# Fitting an antibody to a plasmid maintenance toxin

A surface that mixes charged side chains, oily patches and exposed backbone poses an awkward chemical problem. Covering the oily parts is favorable, but every polar group buried along the way gives up water and needs a new partner. The site here, on a plasmid maintenance toxin/cell growth inhibitor from Glomeromycetes, was such a surface, and the binder was an antibody Fv. All structures and outcomes below were computed, and none was measured.

Target sequence: MNKLSSRLKKGSWSLSKAPVLRSSILFPNGFPQKGEIYQINFSPSRGKEIKEIHPGLVVSNNIQNEYGHYVIVAPITSTLKRERLFELIISPSFKNGLEKRSKILLNQIRSIDKRRLAKYLGQVEPEVMFEVRKKIDLVLD

Starting design: VH: QVQLQESGPGLVAPSQSLSITCTVSGFSLAYRGVNWVRQPPGKGLEWLGMINPGGRTYYNSALKSRLSISKDNSKSQVFLKMNSLHTDDTARYYCARDSNSGMHYWGQGTTVTVSS VL: DIVLTQSPASLSASVGETVTITCRASGNAYGFVAWYQQKQGKSPQLLVYYADSLADGVPSRFSGSGSGTQYSLKINSLQPDDFGSYYCQHQTWPETFGGGTKLEIK

Computed backbone of the complex, before any changes:
């Protein structure tokens, strides 16, 4: 529950114009929530032949995630390489649904239309989200 | 080697329940999910559902009320249960390892006939 | 749920020909389309995932393409081993398969 968000949840300025959420089956908690990982199509919306589909971590707050057309995500790519300053290494777990040792790219966060999210893969551990927040703060410092 | 093998009852009477076991080797159910797919004789593939590494299940919406998928990680087994069988449930039943890029590994399938 | 409509339902062709099978989605599939091959009496085999990525070990004469609601599988220079059934699949939950295309030798 977020006290500041009560008027924003009523968000009368955009209620009738918010996109209808896709099936609840796609979003196990009704909408993509912060800390969840999905398979995401990161490709531009027009004119590109190359597909860029891979996991992504939802990093936007749940007010944006519930009421907005878009979520802010950090891409996740597999890696055998060392962690760079604005990256965070994450290992596969049964909770997060990743298949390989991966890095979260916190210097490449981007806005993604909710319709580009497909398979829910899992949820990162709370300590991972704490480190994600710290690294996003560093990128934006 | 990644392998999956289905074991089922062969013949089942209508209105009864179907139970099929998928036994896996070469990977851990703690890190990879498993899909269930069936194919009626002479017809196409129909996805039934899946169980992910964390135990969350997803089901074909038309069949959801009759399906249950569970697993035992320590035995490397995934279980499919379907209730209230009808003759239209006669099919070859497959399990396949899930991955983020698709189903690369399939069992050979087991045939289940629903008949009086 | 996205409904996938494959066409044609069946197709006859000769060795050496090039064929194209199509898959139309009832809504934007966002490139989350896979293609499977199934030979008579065998389990399905993944050919293509994410619309245009070849699975390991699949010959380069197979190719996938498409975006939005329209997707295709192309098979160049058909070989005797390519005859069988082909299915497209929407790679999101709930997953759905197309109705299939049977490719027969002429």
């Amino acid at each position: 529950m977020n006290k500041l968000s009560s008027r924003l949840k009523k968000g009368s300025w955009s209620l009738s114009k918010a996109p209808v959420l896709r099936s609840s089956i796609l979003f196990p908690n009704g909408f993509p929530q912060k800390g969840e990982i999905y398979q995401i199509n990161f490709s531009p919306s027009r004119g590109k032949e190359i597909k860029e589909i891979h996991p992504g971590l939802v990093v936007s707050n749940n007010i944006q995630n519930e009421y907005g057309h878009y979520v802010i995500v950090a891409p996740i790519t597999s890696t055998l390489k060392r962690e760079r300053l604005f990256e965070l290494i994450i290992s596969p777990s049964f909770k997060n649904g990743l298949e390989k040792r991966s890095k979260i790219l916190l210097n490449q966060i981007r806005s993604i239309d909710k319709r580009r999210l497909a398979k829910y893969l899992g949820q990162v551990e709370p300590e991972v989200m704490f480190e994600v927040r710290k690294k996003i703060d560093l990128v934006l410092d | 080697q990644v392998q999956l093998q289905e074991s089922g009852p062969g013949l089942v009477a209508p209105s009864q329940s179907l139970s099929i076991t998928c036994t896996v080797s070469g990977f851990s159910l703690a890190y990879r999910g498993v899909n269930w797919v069936r194919q009626p004789p002479g017809k196409g593939l129909e996805w039934l559902g899946m169980i992910n590494p964390g135990g969350r299940t997803y089901y074909n919406s038309a069949l959801k009320s009759r399906l249950s998928i569970s697993k035992d990680n320590s035995k490397s087994q995934v279980f499919l249960k379907m209730n209230s069988l009808h003759t239209d449930d006669t099919a070859r039943y497959y399990c396949a390892r899930d991955s983020n890029s698709g189903m690369h590994y399939w069992g050979q399938g087991t045939t289940v006939t629903v008949s009086s | 749920d996205i409904v996938l409509t494959q066409s044609p339902a069946s197709l006859s062709a000769s060795v050496g020909e090039t064929v194209t099978i199509t898959c139309r989605a009832s809504g934007n599939a966002y490139g989350f389309v896979a293609w499977y091959q199934q030979k008579q009496g065998k389990s399905p085999q993944l050919l293509v995932y994410y619309a245009d990525s070849l699975a390991d070990g699949v010959p380069s004469r197979f190719s996938g393409s498409g975006s939005g609601t329209q997707y295709s599988l192309k098979i160049n220079s058909l070989q005797p081993d390519d005859f069988g059934s082909y299915y497209c699949q929407h790679q999101t939950w709930p997953e759905t398969f197309g109705g299939g295309t049977k490719l027969e030798i002429k």

Residues are numbered sequentially along each chain. A script chose the swaps and made each mutant from the working design, meaning the best one up to that point.

## Mutant 1

Heavy-chain G54L came with light-chain Y30L and Y50D. G54 had no regular target contact. Y30 lay against target R115 and R116, its backbone hydrogen-bonded to N41, while Y50 bonded to target Q39 and touched I53.

Predicted affinity was far lower, and the swaps were dropped. The antibody could not be placed reliably, leaving no contacts to explain why.

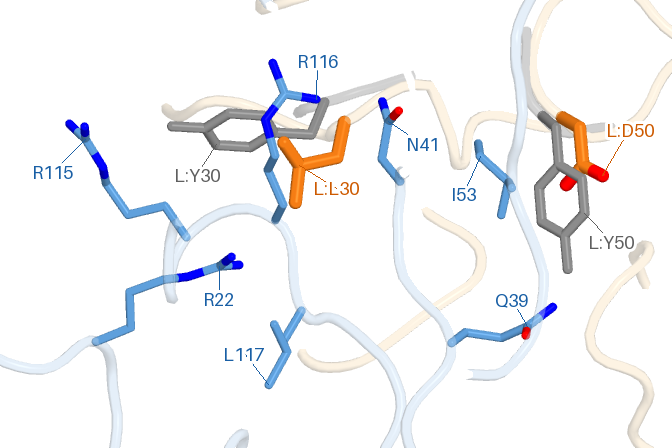
Light-chain Y30L and Y50D are overlaid on the earlier pose near target Q39, N41, I53 and R116, with old side chains gray, new ones orange and target residues blue. Here and below, any dashes link polar atoms that lie close in one sampled model; only those that persist from model to model count as bonds in the text.

## Mutant 2

Heavy-chain G54S altered the same free glycine, and light-chain Y30R replaced the ring beside target R115 and R116.

Computed binding went down sharply. S54 grazed target F94, and R30 bonded to the backbone of target R115 and L117, but contacts elsewhere with Q39, K119 and I25 were lost. Placing an arginine among arginines may have cost more than its bonds repaid, though that swap was not isolated.

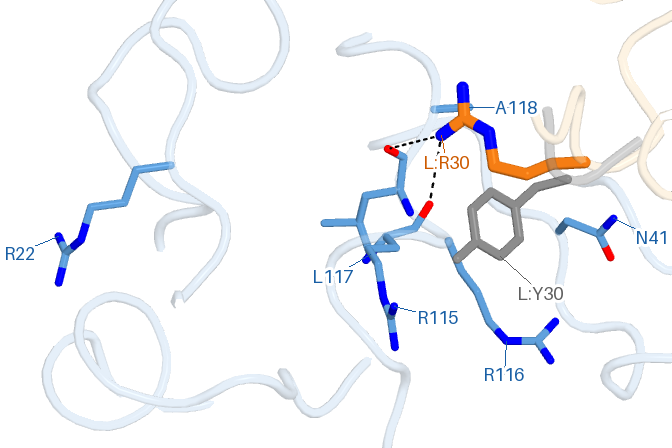
Light-chain Y30R is shown with target N41, R115, R116 and L117.

## Mutant 3

Heavy-chain A30G and G54R accompanied light-chain Y30W. A30 had brushed target F94, G54 had no steady partner, and Y30 had met target N41, R115 and R116.

This was a much poorer predicted binder. No dependable binding geometry emerged, and no single swap could be blamed.

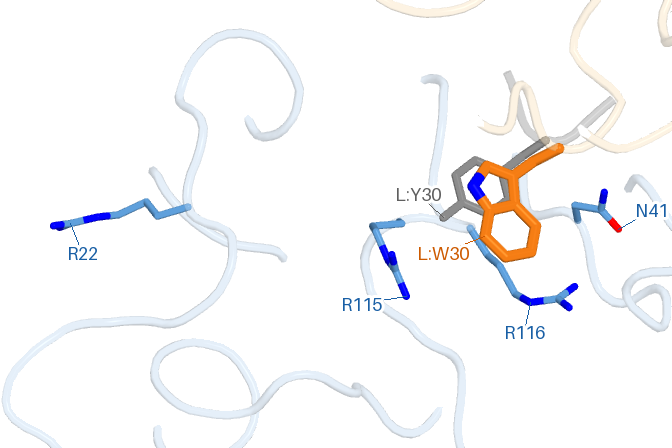
Light-chain Y30W appears among target R22, N41, R115 and R116.

## Mutant 4

The swaps were heavy-chain R32P and N100G, plus light-chain Y30F beside the target's arginine pair. R32 had formed a salt bridge with target E99. N100 had nestled against target Q39, E99 and L121, its backbone bonded to E99.

By the model, the mutant was far less likely to bind, and its placement was uncertain. Proline restricts a backbone and glycine loosens it, so altered loop shapes were one possible cause.

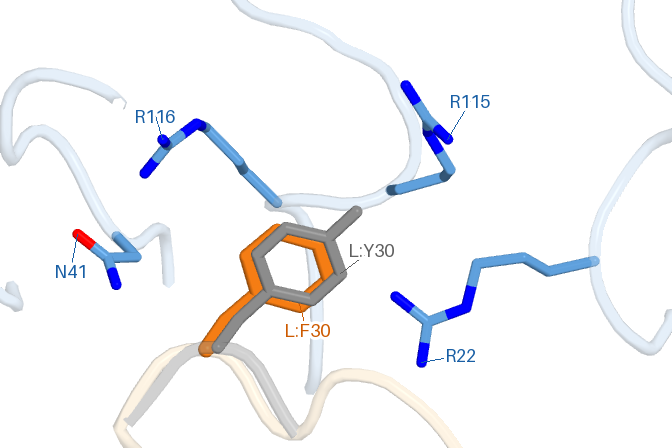
Light-chain Y30F is overlaid on the earlier pose beside target N41, R115 and R116.

## Mutant 5

Heavy-chain R32E reversed the charge paired with target E99, while heavy-chain G54L enlarged the unengaged glycine.

The pair was expected to reduce affinity greatly, and no trustworthy complex was predicted. Repulsion between E32 and target E99 was plausible, but the leucine may also have contributed.

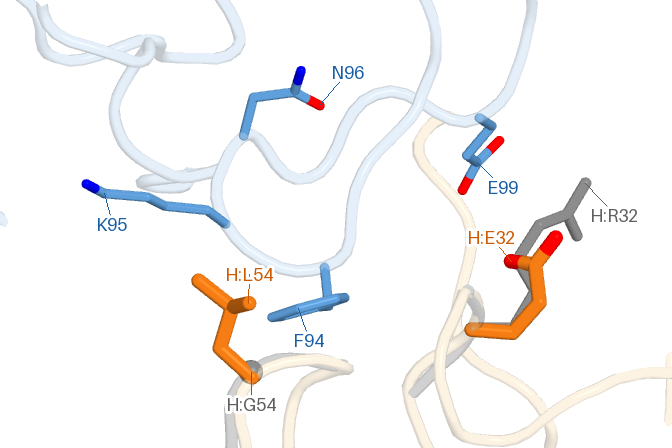
Heavy-chain G54L and R32E are overlaid on the earlier pose near target F94, K95, N96 and E99.

## Mutant 6

Heavy-chain R56L replaced an arginine that rested on target P28.

Predicted affinity was essentially unchanged, so the starting sequence remained the working design. Leucine touched target P28 and Y120, suggesting that a nonpolar side chain could do this job without a charge.

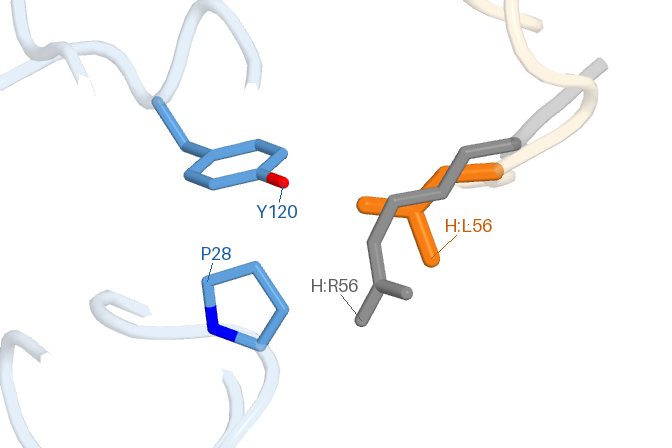
Heavy-chain R56L is shown with target P28 and Y120.

## Mutant 7

Light-chain G31I put a branched side chain where glycine had skimmed target N41, K51 and I53.

This swap alone sent computed binding far down, with no reliable docking arrangement. Isoleucine probably lacked room, or the loop needed a backbone shape that glycine adopts more easily.

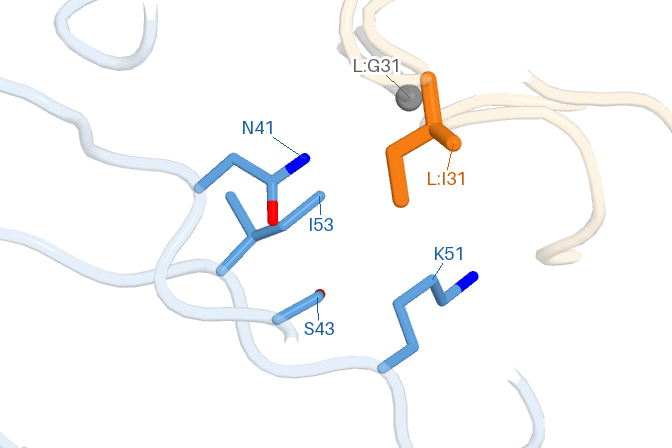
Light-chain G31I appears beside target N41, S43, K51 and I53.

## Mutant 8

Light-chain Y30L and W93N removed two aromatic side chains. Y30 had leaned on target R115 and R116, and W93 had covered target I25, K119 and Y120.

Predicted affinity was higher, and both swaps entered the working design. L30 kept the backbone bond to target N41 and the contact with R116. N93 touched target K119, bonded to the backbone of Y120 and paired backbone to backbone with A118. The backbone of heavy-chain S99 gained a bond to target K119, while heavy-chain R32 lost its salt bridge.

The new hydrogen bonds may have helped, though neither swap could take sole credit. Evidently Y30L, also present in mutant 1, was acceptable in different company.

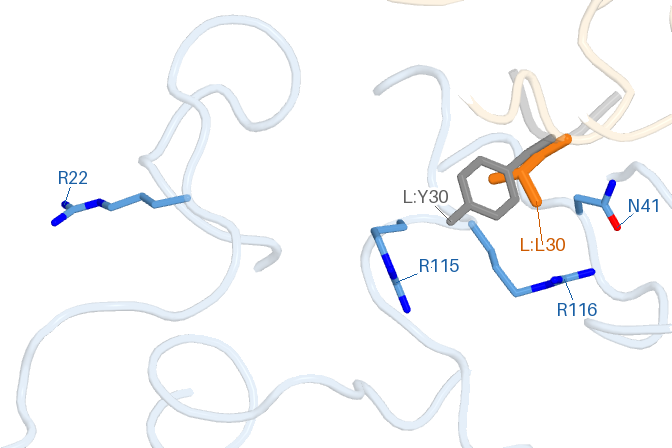
Light-chain Y30L is shown among target R22, N41, R115 and R116.

## Mutant 9

Light-chain D52N neutralized an aspartate that now formed a salt bridge with target K51.

Computed binding held about level, and the swap was not kept. N52 had no lasting contact, while heavy-chain N100 traded its packing against target Q39 for a bond to the backbone of G97. The salt bridge was probably worth little, as is common where water competes.

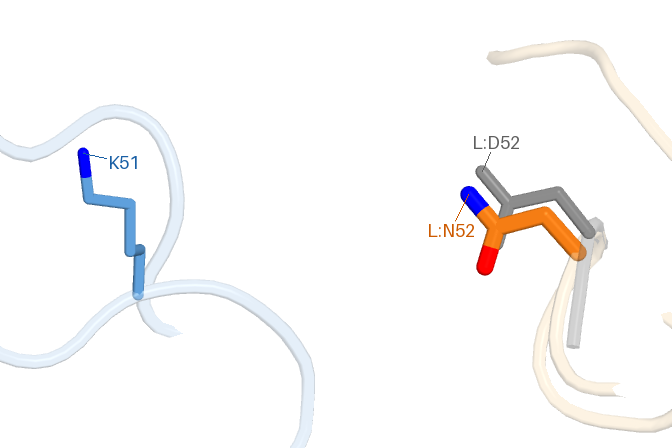
Light-chain D52N is shown with target K51.

## Mutant 10

Heavy-chain G54Q added a long polar side chain where glycine only brushed target F94.

The result was a better predicted binder and became the working design. Q54 hydrogen-bonded to the backbone of target F94, K95 and L121. Nearby, heavy-chain R56 gained a bond to the backbone of target I25, and heavy-chain Y58 settled against I25 and L26, although heavy-chain P53 left F94.

Glutamine likely combined the reach and polarity needed to satisfy that exposed backbone. Leucine, serine and arginine had appeared here only alongside other swaps, so their individual effects remained unknown.

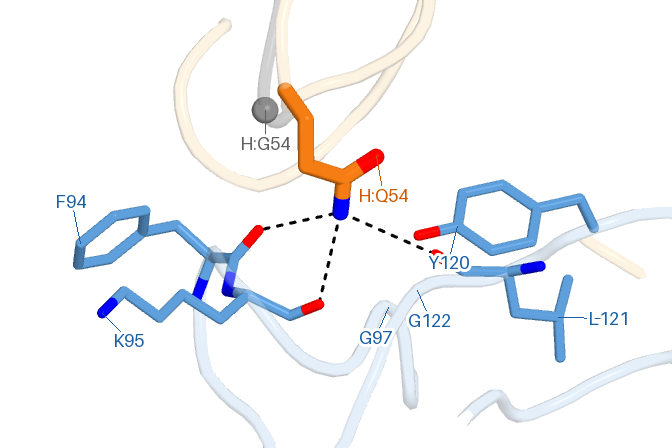
Heavy-chain G54Q appears with target F94, K95, G97 and L121.

## Mutant 11

Heavy-chain Y58L joined light-chain F32Y and Y50M. Y58 had covered target I25 and L26, F32 had sat among target Q39, I40, N41, I53 and A118, and Y50 had engaged target Q39 and I53.

Predicted affinity was much lower. L58 lost target L26, Y32 lost I40 but bonded to the backbone of N41, and M50 touched Q39 without a hydrogen bond. Heavy-chain Q54 also lost its bond to target L121, and light-chain L30 left R116. A looser fit in several places may have added up.

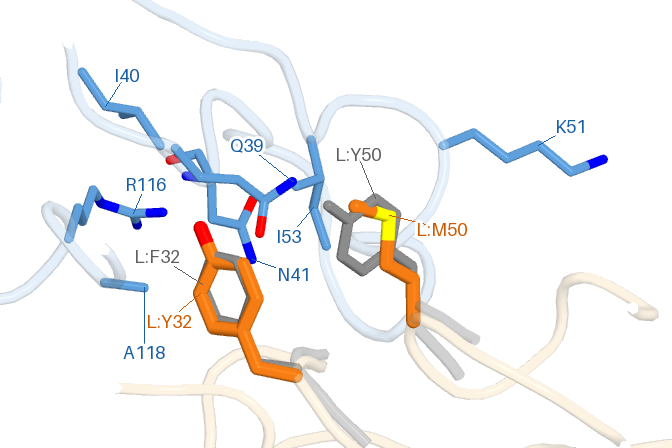
Light-chain F32Y and Y50M are shown with target Q39, I40, N41, I53 and A118.

## Mutant 12

Heavy-chain Y58F removed the hydroxyl from the ring over target I25 and L26. Light-chain Y50R replaced the tyrosine at target Q39 and I53.

Together they were expected to reduce affinity substantially. F58 shifted to target P28, and R50 retained only I53. Heavy-chain R56 and S99 lost their bonds to target I25 and K119, though S99 gained one to E99. Either the shifted ring or a new positive charge near target K51 could have been responsible.

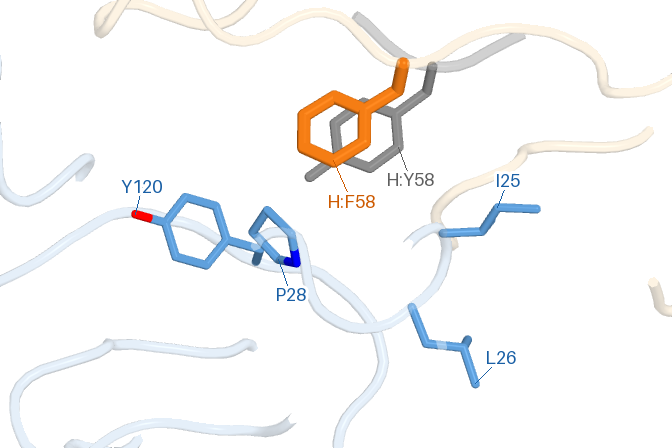
Heavy-chain Y58F appears beside target I25, L26, P28 and Y120.

## Mutant 13

Light-chain A51Q came with the light-chain reversal N93W. A51 had no consistent contact, and in this working design N93 only lightly touched target I25, L26, A118 and K119.

By the model, the mutant was about as likely to bind, and it was set aside. Q51 reached target I50 and W93 regained its old contacts, but the heavy chain lost some with target K95, I25 and L26. Gains and losses may have cancelled, and asparagine did not seem essential at position 93.

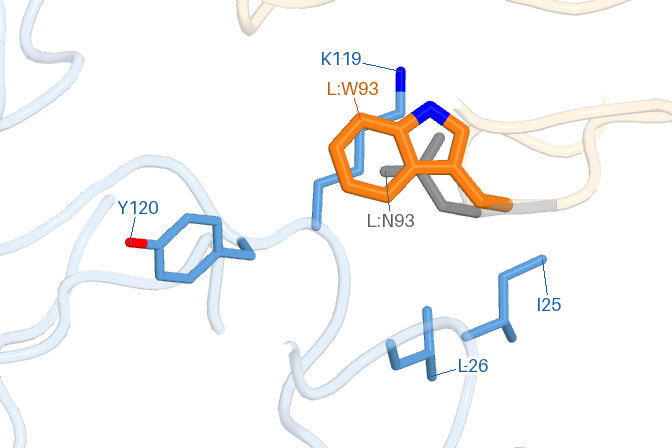
Light-chain N93W is shown with target I25, L26, K119 and Y120.

## Mutant 14

Heavy-chain D98Y replaced the aspartate that formed a salt bridge with target K119.

Computed binding went down steeply, and the model could not settle on a complex. Losing the charge, crowding the site with a ring, or both probably disrupted the pairing with this lysine.

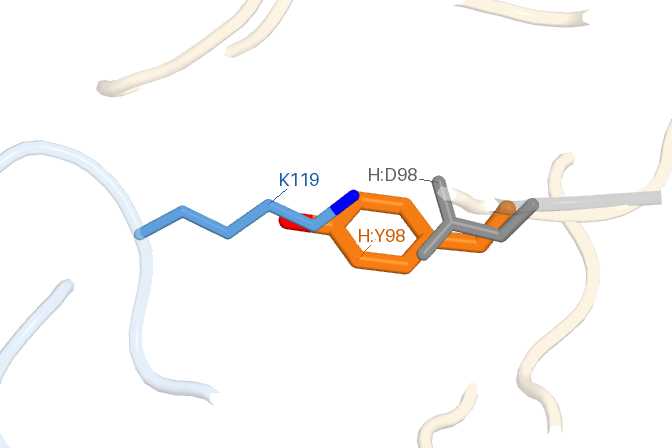
Heavy-chain D98Y is overlaid on the earlier pose beside target K119.

## Mutant 15

Heavy-chain N100R lengthened the residue against target Q39, E99 and L121. Light-chain L30F changed the leucine at target N41 and R116.

This was a far poorer predicted binder, even though R100 added contact with target P55 and F30 with R115. Heavy-chain Q54, R56 and Y58 lost their links to target K95, I25 and L26, respectively. The larger side chains may have nudged that loop out of position.

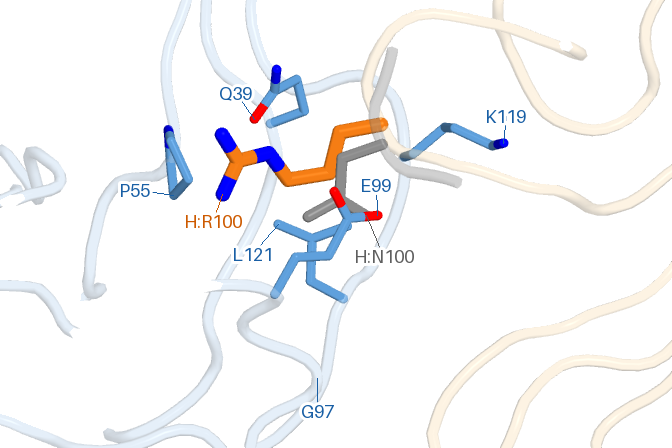
Heavy-chain N100R appears among target Q39, P55, E99 and L121.

## Mutant 16

The heavy chain received Q54G, R56F and N100R. Q54 had bonded to the target backbone at F94, K95 and L121. R56 had bonded to target I25 and touched P28 and Y120, and N100 had met target Q39, E99 and L121.

Predicted affinity was far lower. The hydrogen bonds from positions 54 and 56 disappeared, while R100 gained a salt bridge with target E99. Losing glutamine probably mattered, given mutant 10, but the arginine may have hurt too.

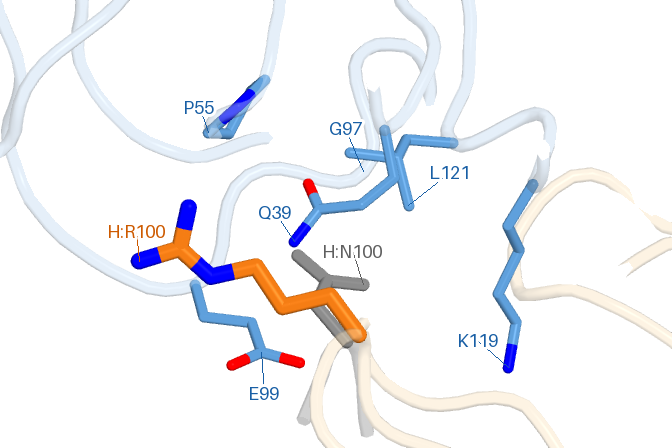
Heavy-chain N100R is shown with target Q39, P55, G97, E99 and L121.

## Mutant 17

Heavy-chain N100Q came with light-chain Y50W and D52S. N100 had lain against target Q39, E99 and L121, Y50 had engaged target Q39 and I53, and D52 by now only grazed target K51.

Computed binding went up, and all three swaps were kept. Q100 preserved the earlier contacts, adding a bond from its backbone to target Q39 and another to the backbone of E99. W50 rested on target I53 without bonding to Q39, and S52 had no steady partner. Glutamine's extra methylene may have positioned its amide better, though the swaps were not tested separately.

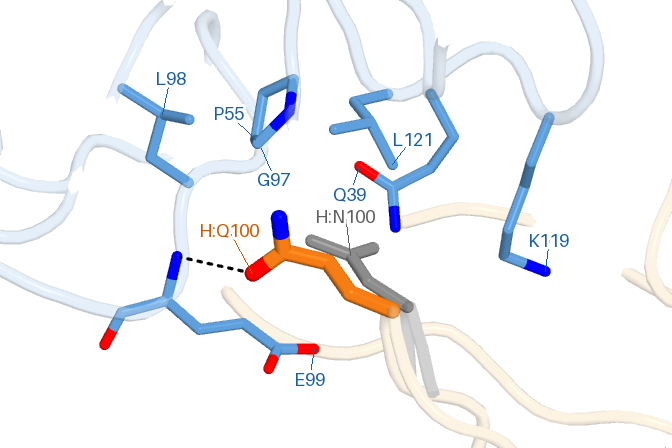
Heavy-chain N100Q appears with target Q39, G97, L98, E99 and L121.

## The final design

Mutant 17 was the best overall, a far better predicted binder than the start, with a confidently modelled interface. It carried heavy-chain G54Q and N100Q, and light-chain Y30L, Y50W, D52S and W93N.

Final sequence: VH: QVQLQESGPGLVAPSQSLSITCTVSGFSLAYRGVNWVRQPPGKGLEWLGMINPQGRTYYNSALKSRLSISKDNSKSQVFLKMNSLHTDDTARYYCARDSQSGMHYWGQGTTVTVSS VL: DIVLTQSPASLSASVGETVTITCRASGNALGFVAWYQQKQGKSPQLLVYWASSLADGVPSRFSGSGSGTQYSLKINSLQPDDFGSYYCQHQTNPETFGGGTKLEIK

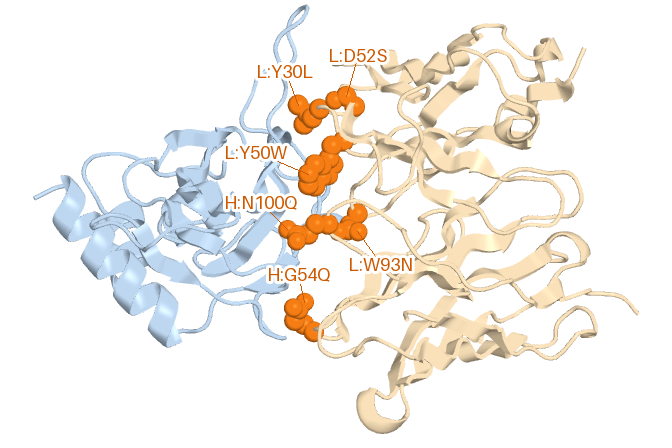
The whole final complex is shown with the target pale blue, the binder pale orange and side chains that differ from the start as orange spheres.

## What this target wants

The predictions favored neutral amides that could reach exposed target backbone. Heavy-chain Q54 was the clearest case, as the only swap to improve the design alone. Heavy-chain Q100 and light-chain N93 fitted the pattern, although both arrived with other swaps and tryptophan also served at 93.

They also favored acidic partners for target K119, supplied by heavy-chain D98 and the untested light-chain E95. The charges at heavy-chain 56 and light-chain 52 mattered little. Nonpolar contact came from aromatic rings, with heavy-chain Y58 over target I25 and L26 and light-chain F32 and W50 around target I53, while light-chain L30 lay against target R116.

The clearest things to avoid, by the model, were bulk at light-chain G31 and a ring in place of heavy-chain D98. Arginine at heavy-chain 100, proline or glutamate at heavy-chain 32, and nonaromatic residues at light-chain 50 were also suspect, though seen only in combinations. Added local contacts did not ensure higher predicted affinity, particularly when contacts elsewhere were lost.